Client: The target is the energy transducer TonB from Burkholderiales, possibly just one domain: MTEGQVQYVRQPTPAFPSISRRLGESGKVVVGIYFSADGFAKRVVLQQSSGFDRLDKAALDAAITAQVTPIRRPGANAETMYLLAAPFNFVLN

The starting nanobody, numbered sequentially, is: QVQLVESGGGVVQPGRSLRLSCAASGSVSSIVDMGWYRQAPGKQRELVASIMISSGVTNYADSVKGRFTISRDNSKNTMYLQMNSLKPEDTAVYYCYADVPIGELGLFLIVNRYWGQGTQVTVSS

Computed backbone of the complex, before any changes:
Amino acid sequence: MTEGQVQYVRQPTPAFPSISRRLGESGKVVVGIYFSADGFAKRVVLQQSSGFDRLDKAALDAAITAQVTPIRRPGANAETMYLLAAPFNFVLN
Amino acid sequence: QVQLVESGGGVVQPGRSLRLSCAASGSVSSIVDMGWYRQAPGKQRELVASIMISSGVTNYADSVKGRFTISRDNSKNTMYLQMNSLKPEDTAVYYCYADVPIGELGLFLIVNRYWGQGTQVTVSS
């Protein structure tokens, strides 16, 4: 690991909603996760919908639990956040 | 790098409408997220509405869903908040914000948030 690299401490893994599985719902959700410098997810926003509200909610619920290693960057201020576009694929077997 | 100027606030009676504008200047082509917060006396600033610039996806506070609509005019670099069916509890100073990338760190965009100076909305009979 090189200095300045950021890694997941807690990688978000959404639960596939049972109702969605029964109804055959699937797709990709992209969630924007805003991390503070201490590595905690502070805000999540939907950037791309799967077309299914249940899948989108499952992704958002998982995303807010994300945690990364603390981020050190010279010149950052209290308004600085670290935005990750996190994809969540809901695939039916 | 980005300057934001709000307008459109005022005093109105309950049930009426107002339209807020937020004109952005500077490095506006790099904005990734814009929206509105509000702060009532004695309360913390709260998110009202946001729009993701690339996808057009909007987010709203539950208290304003169905009454407020956020929109953007790309040709004028102006964001709007249409506020219908105003209630006394909507009384607050409304602030626009914009999130602007200032760099990258691995897969992260490093963003700073810029704020406007606010516009007062007062809903009273």

Consultant: All structures and effects here come from computation, not experiment.

Client: In which direction does V32M+L105M push binding?

Consultant: Nowhere much, by prediction, so the starting design stays. In CDR1, M32 gains contact with target L83, and in CDR3, M105 settles against target E3, I71 and Y82. Binder M52 loses target V45, which may offset those gains.

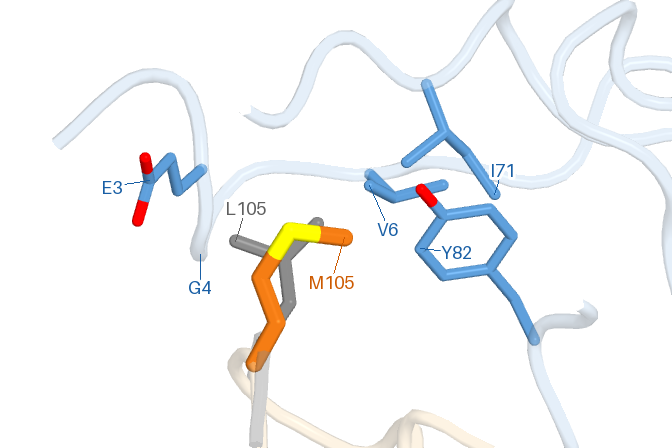
L105M near target E3, I71 and Y82, with the old side chain gray, the new orange and target residues blue. Here and below, any dashes link polar atoms that lie close in one sampled model; only those that persist from model to model count as bonds in the text.

Client: Say whether S50V+N112D hurts or helps binding.

Consultant: It is predicted to help, and becomes the best design so far. V50 gives CDR2 a new hydrophobic contact with target V45, while binder V57 and N59 engage the same strand. In CDR3, D112 keeps the asparagine's hydrogen bond to target T80. A snugger CDR2 may be the reason, though neither mutation is tested alone.

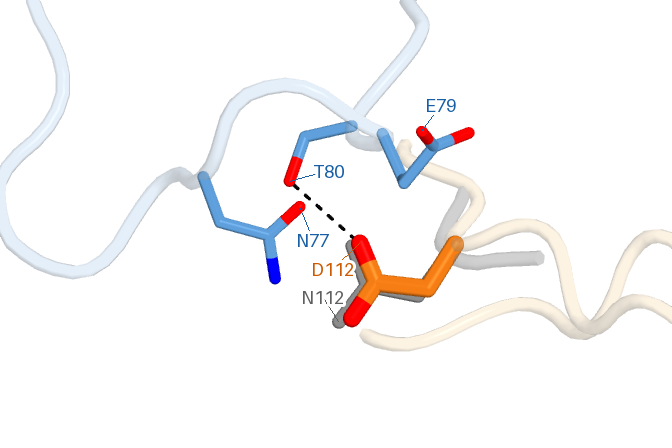
N112D with target N77, E79 and T80.

Client: Is binding impaired by V111Y+D112T+R113K?

Consultant: Yes, severely in the prediction, so we drop it. No reliable pose emerges. Binder V111 had nestled against target Y34 and M81, pairing backbones with M81, while D112 bonded to target T80 and R113 lay by target R43. Tyrosine may be too bulky there, but any of these mutations could be responsible.

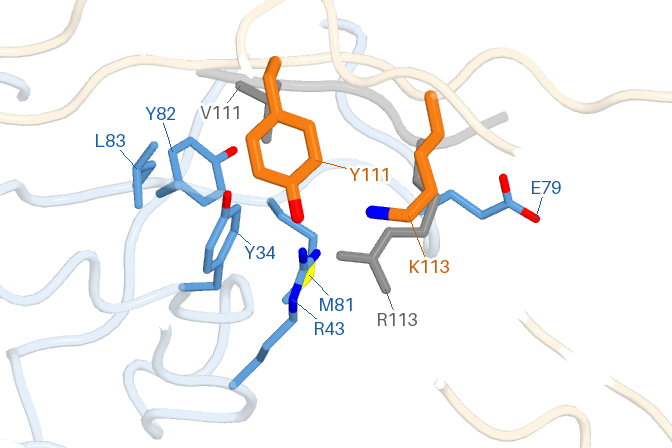
V111Y+R113K with target Y34, R43 and M81.

Client: Could you help me understand how D33A+M52Y+Y97Q affects recognition of the target?

Consultant: Predicted recognition suffers, and the variant is set aside. Binder A33 cannot make the aspartate's hydrogen bond to target Y34. Y52 keeps target Q47 but loses V45, and binder V57 loses Q47. A new hydrogen bond from binder Q97 to target R43 apparently does not compensate.

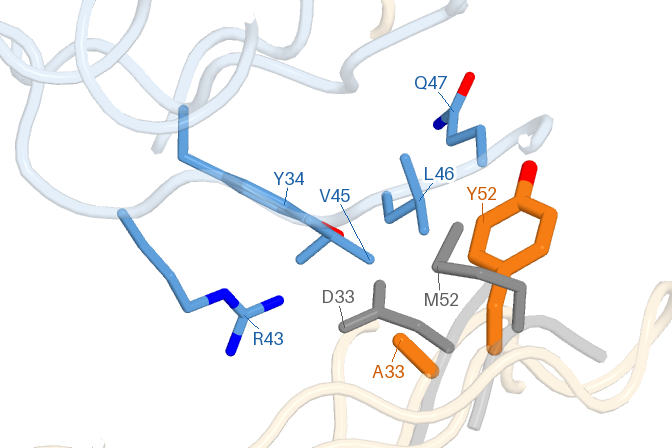
M52Y+D33A with target Y34, R43, V45 and Q47.

Client: Can you tell me whether Y97D+D99V+I110F damages the interface?

Consultant: Yes, computed binding suffers, so none is kept. In CDR3, D97 gains a salt bridge to target R43, V99 leans on target Y34 and R43, and F110 retains the isoleucine's partners, target R73 and Y82. Binder V57 slips off target Q47, but otherwise the contacts offer little explanation.

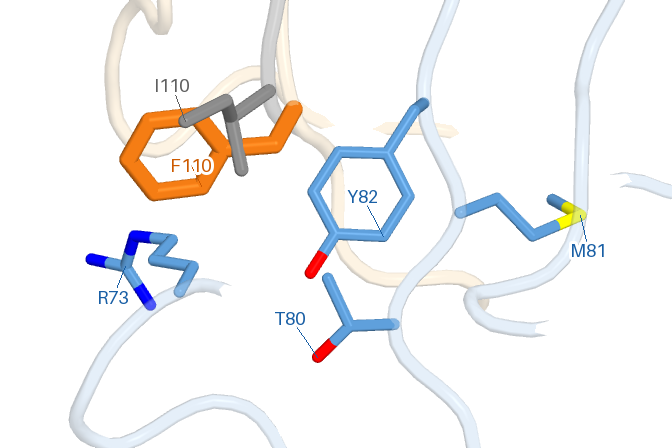
I110F with target R73 and Y82.

Client: Which way does N59S+D99G+F108D push binding?

Consultant: Sharply downward in the model, with no dependable pose, so it is discarded. Binder F108 had filled a hydrophobic patch of target V6, F35, V68, Y82 and L84, where a charge would probably be costly. However, the binder also gives up N59, which bonded to the backbone of target L46, and D99, which only grazed the target, so the cause is uncertain.

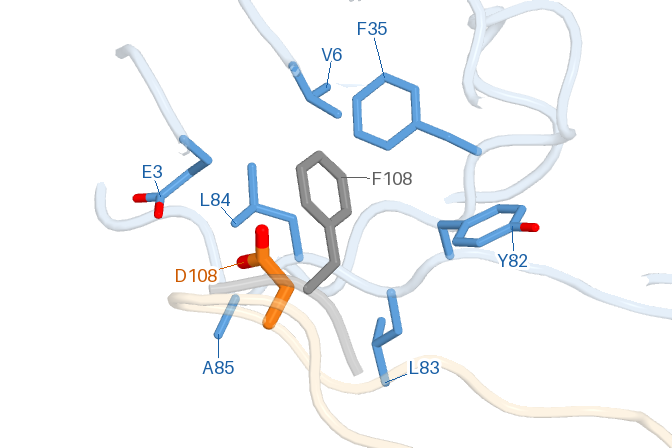
F108D, laid onto the earlier design's pose, with target V6, F35, Y82 and L84.

Client: Does V32M alone hurt or help?

Consultant: It hurts predicted binding, so valine stays. The longer methionine reaches target L83, which valine only brushed. But binder V111 trades its packing with target M81 for L83, and D112 loses its bond to target T80, suggesting that the extra bulk nudges CDR3 aside.

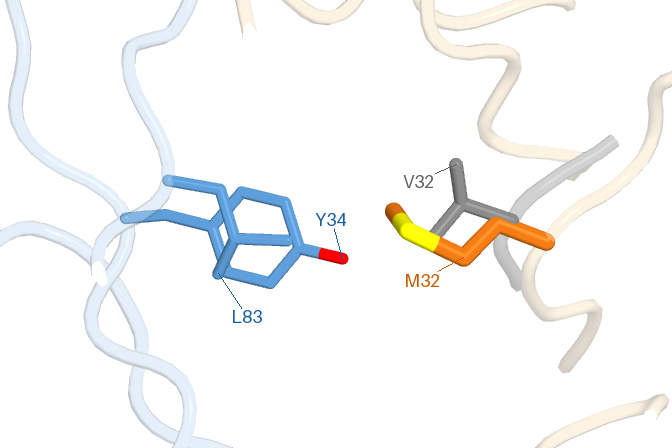
V32M with target Y34 and L83.

Client: Is binding impaired by E104V+L107P?

Consultant: Not at all; it is predicted to be enhanced, making this the best design so far. Binder P107 tucks against target G4, V6 and L84, where leucine only skimmed L83 and L84. Proline may also stiffen CDR3 usefully. Binder position 104 has no steady contact either way, though removing its charge could contribute.

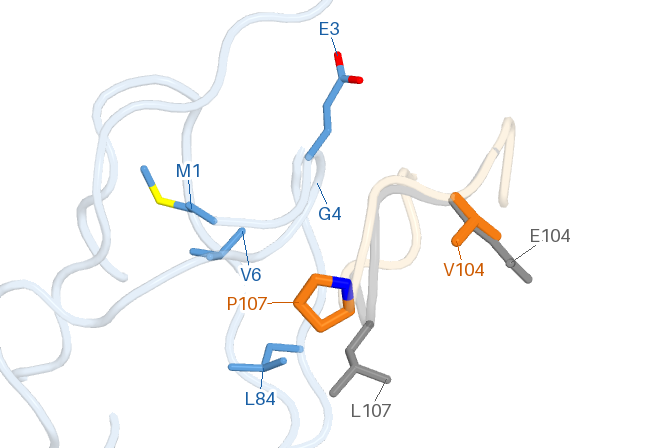
L107P+E104V with target G4, V6 and L84.

Client: What does V57S+L105M do to recognition?

Consultant: It suffers in the prediction, so neither is kept. Binder S57 exchanges valine's packing against target L46 and Q47 for a hydrogen bond to the L46 backbone. M105 lies closer than leucine did to target I71, R73 and Y82. The lost CDR2 packing may outweigh both gains.

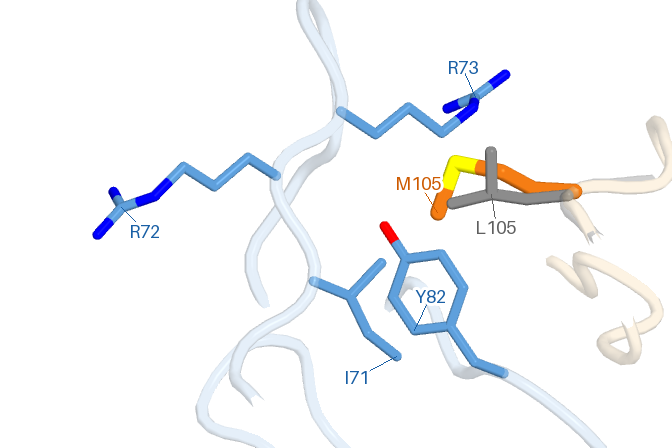
L105M with target I71, R73 and Y82.

Client: Would T58A damage the interface?

Consultant: No, it is expected to benefit binding, and becomes the best design so far. Neither side chain at this CDR2 position steadily touches the target, and binder P107 even loses target L84. The contacts do not explain the gain.

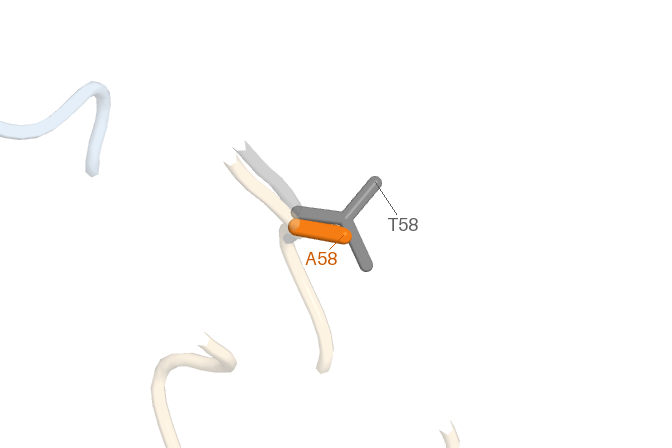
T58A, with no target residue near enough to draw.

Client: In which direction does V57Y+N59L+I102D push binding?

Consultant: Far downward, by prediction, so we leave it. Binder Y57 shifts from target L46 and Q47 to V45 and L46, while L59 loses the asparagine's packing and its bond to the L46 backbone. Binder V50 and V111 lose packing too. D102 gains a salt bridge to target R73, which seemingly cannot offset the disruption.

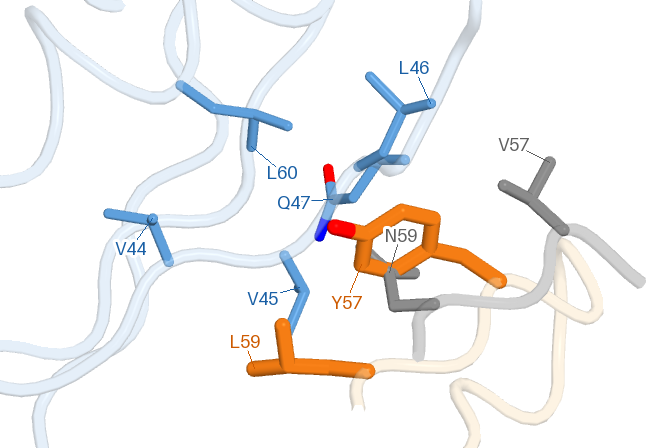
V57Y+N59L with target V44, V45, L46 and Q47.

Client: Say whether V50I+N59Q+G106A hurts or helps.

Consultant: Neither, in the model, so the best design so far stands. Binder I50 still meets target V45, and Q59 preserves the packing and the bond to the target L46 backbone, as a similar amide might. A106 gains target M1, while other small gains and losses appear to balance.

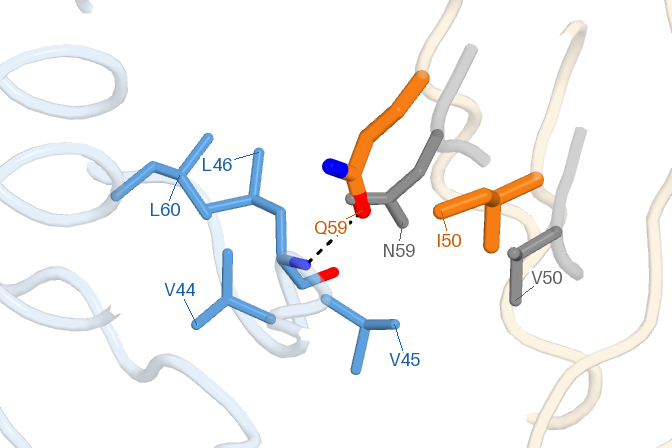
N59Q+V50I with target V45 and L46.

Client: Is binding impaired by S30R+D33A+P101N?

Consultant: No, predicted binding is enhanced, and this is now the best design so far. Binder A33 gives up a hydrogen bond to target Y34 and a salt bridge to R43, and V50 loses target V45. Meanwhile, binder D99 closes on target Y34 and P107 regains L84. Binder positions 30 and 101 make no steady contact before or after. The source of the gain is unclear, but D33 looks dispensable, so its loss may not explain the setback with D33A+M52Y+Y97Q.

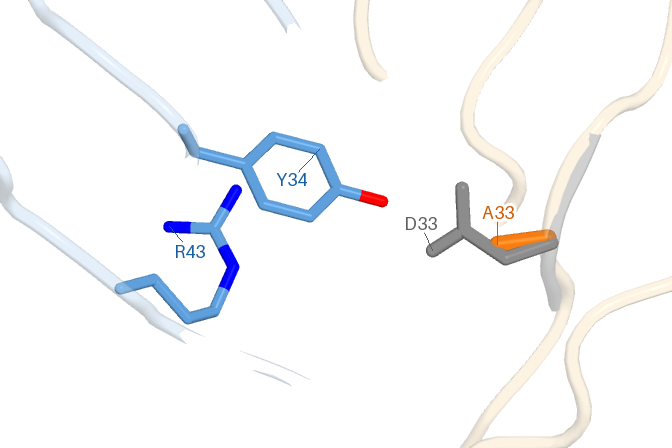
D33A with target Y34 and R43.

Client: How does I110G+D112P affect recognition?

Consultant: Predicted recognition suffers greatly, so both are dropped. Binder G110 has no side chain to rest against target R73 and Y82, and P112 loses the hydrogen bond to target T80. Flexible glycine and constrained proline may also unsettle the backbone pairing between binder V111 and target M81.

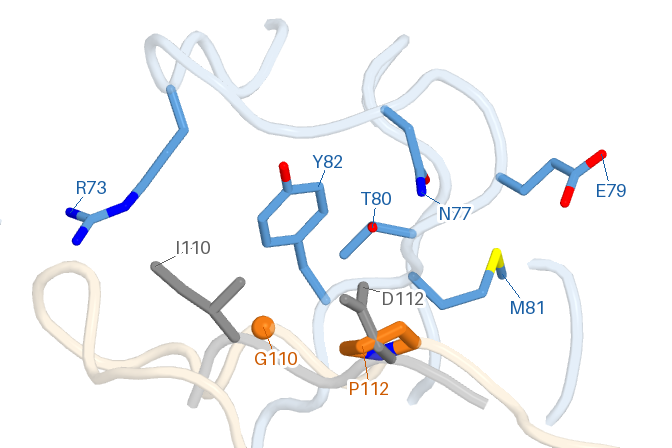
I110G+D112P with target R73, T80, M81 and Y82.

Client: Can you tell me whether N59M+P107H+I110Q damages the interface?

Consultant: Yes, modelled binding suffers, and it is not kept. Binder M59 retains packing but cannot make the bond to the target L46 backbone. H107 keeps target V6 but trades L84 for G4, and Q110 holds target Y82 but loses R73. Any of these losses could matter.

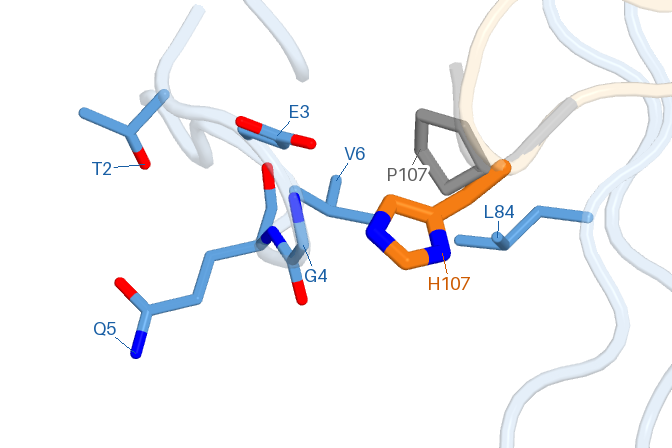
P107H with target G4, V6 and L84.

Client: Which way does I110Y push binding?

Consultant: Downward in the prediction, so isoleucine stays. Tyrosine touches the same target residues, R73 and Y82, so the contacts give no reason. Since the I110F variant also fell back, a branched aliphatic side chain may fit better than a ring.

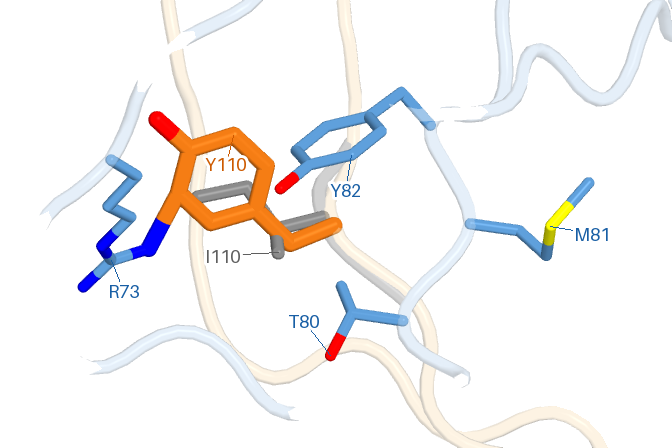
I110Y with target R73 and Y82.

Client: Does S55W+F108Y hurt or help?

Consultant: Neither, by prediction, so it is not adopted. Binder W55 swaps a hydrogen bond to the target Q47 backbone for packing against V30, Q47 and Q48. Y108 loses target V68 but keeps F35, I71, Y82 and L84, suggesting that the patch tolerates another aromatic ring.

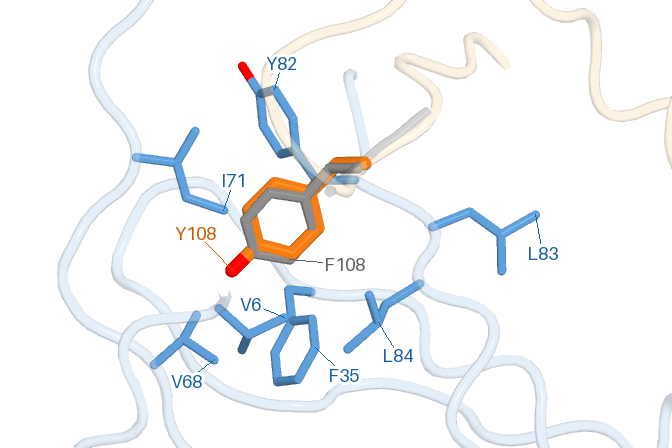
F108Y with target F35, V68, I71, Y82 and L84.

Client: Which design is best overall?

Consultant: The one carrying S30R+D33A+S50V+T58A+P101N+E104V+L107P+N112D, predicted to bind far better than the start: QVQLVESGGGVVQPGRSLRLSCAASGSVSRIVAMGWYRQAPGKQRELVAVIMISSGVANYADSVKGRFTISRDNSKNTMYLQMNSLKPEDTAVYYCYADVNIGVLGPFLIVDRYWGQGTQVTVSS

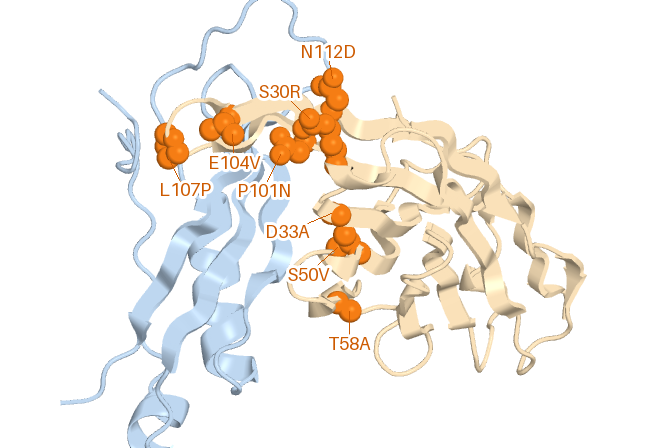
The final complex, with the target pale blue, the binder pale orange and side chains that differ from the start as orange spheres.

Client: What does this target want from a binder?

Consultant: The predictions favor a CDR3 whose L109 and V111 pair backbones with target L83 and M81. Around that, they favor an aromatic at binder 108 for the patch around target F35, Y82 and L84, proline at 107 by target V6, isoleucine at 110 against target R73 and Y82, and compact valine at 111. Hydrogen bonds run from binder D112 to target T80 and from D99 to target Y34.

In CDR2, they favor M52 and V57 lying along target V45 to Q47, with an amide at binder 59 bonding to the L46 backbone.

They disfavor methionine at binder 32 and glycine, glutamine or rings at 110. Charge at 108, tyrosine at 111 and proline at 112 look risky, although each appears only alongside other mutations. Added salt bridges do not rescue the variants carrying them, so preserving the packing and backbone bonds looks the safer course.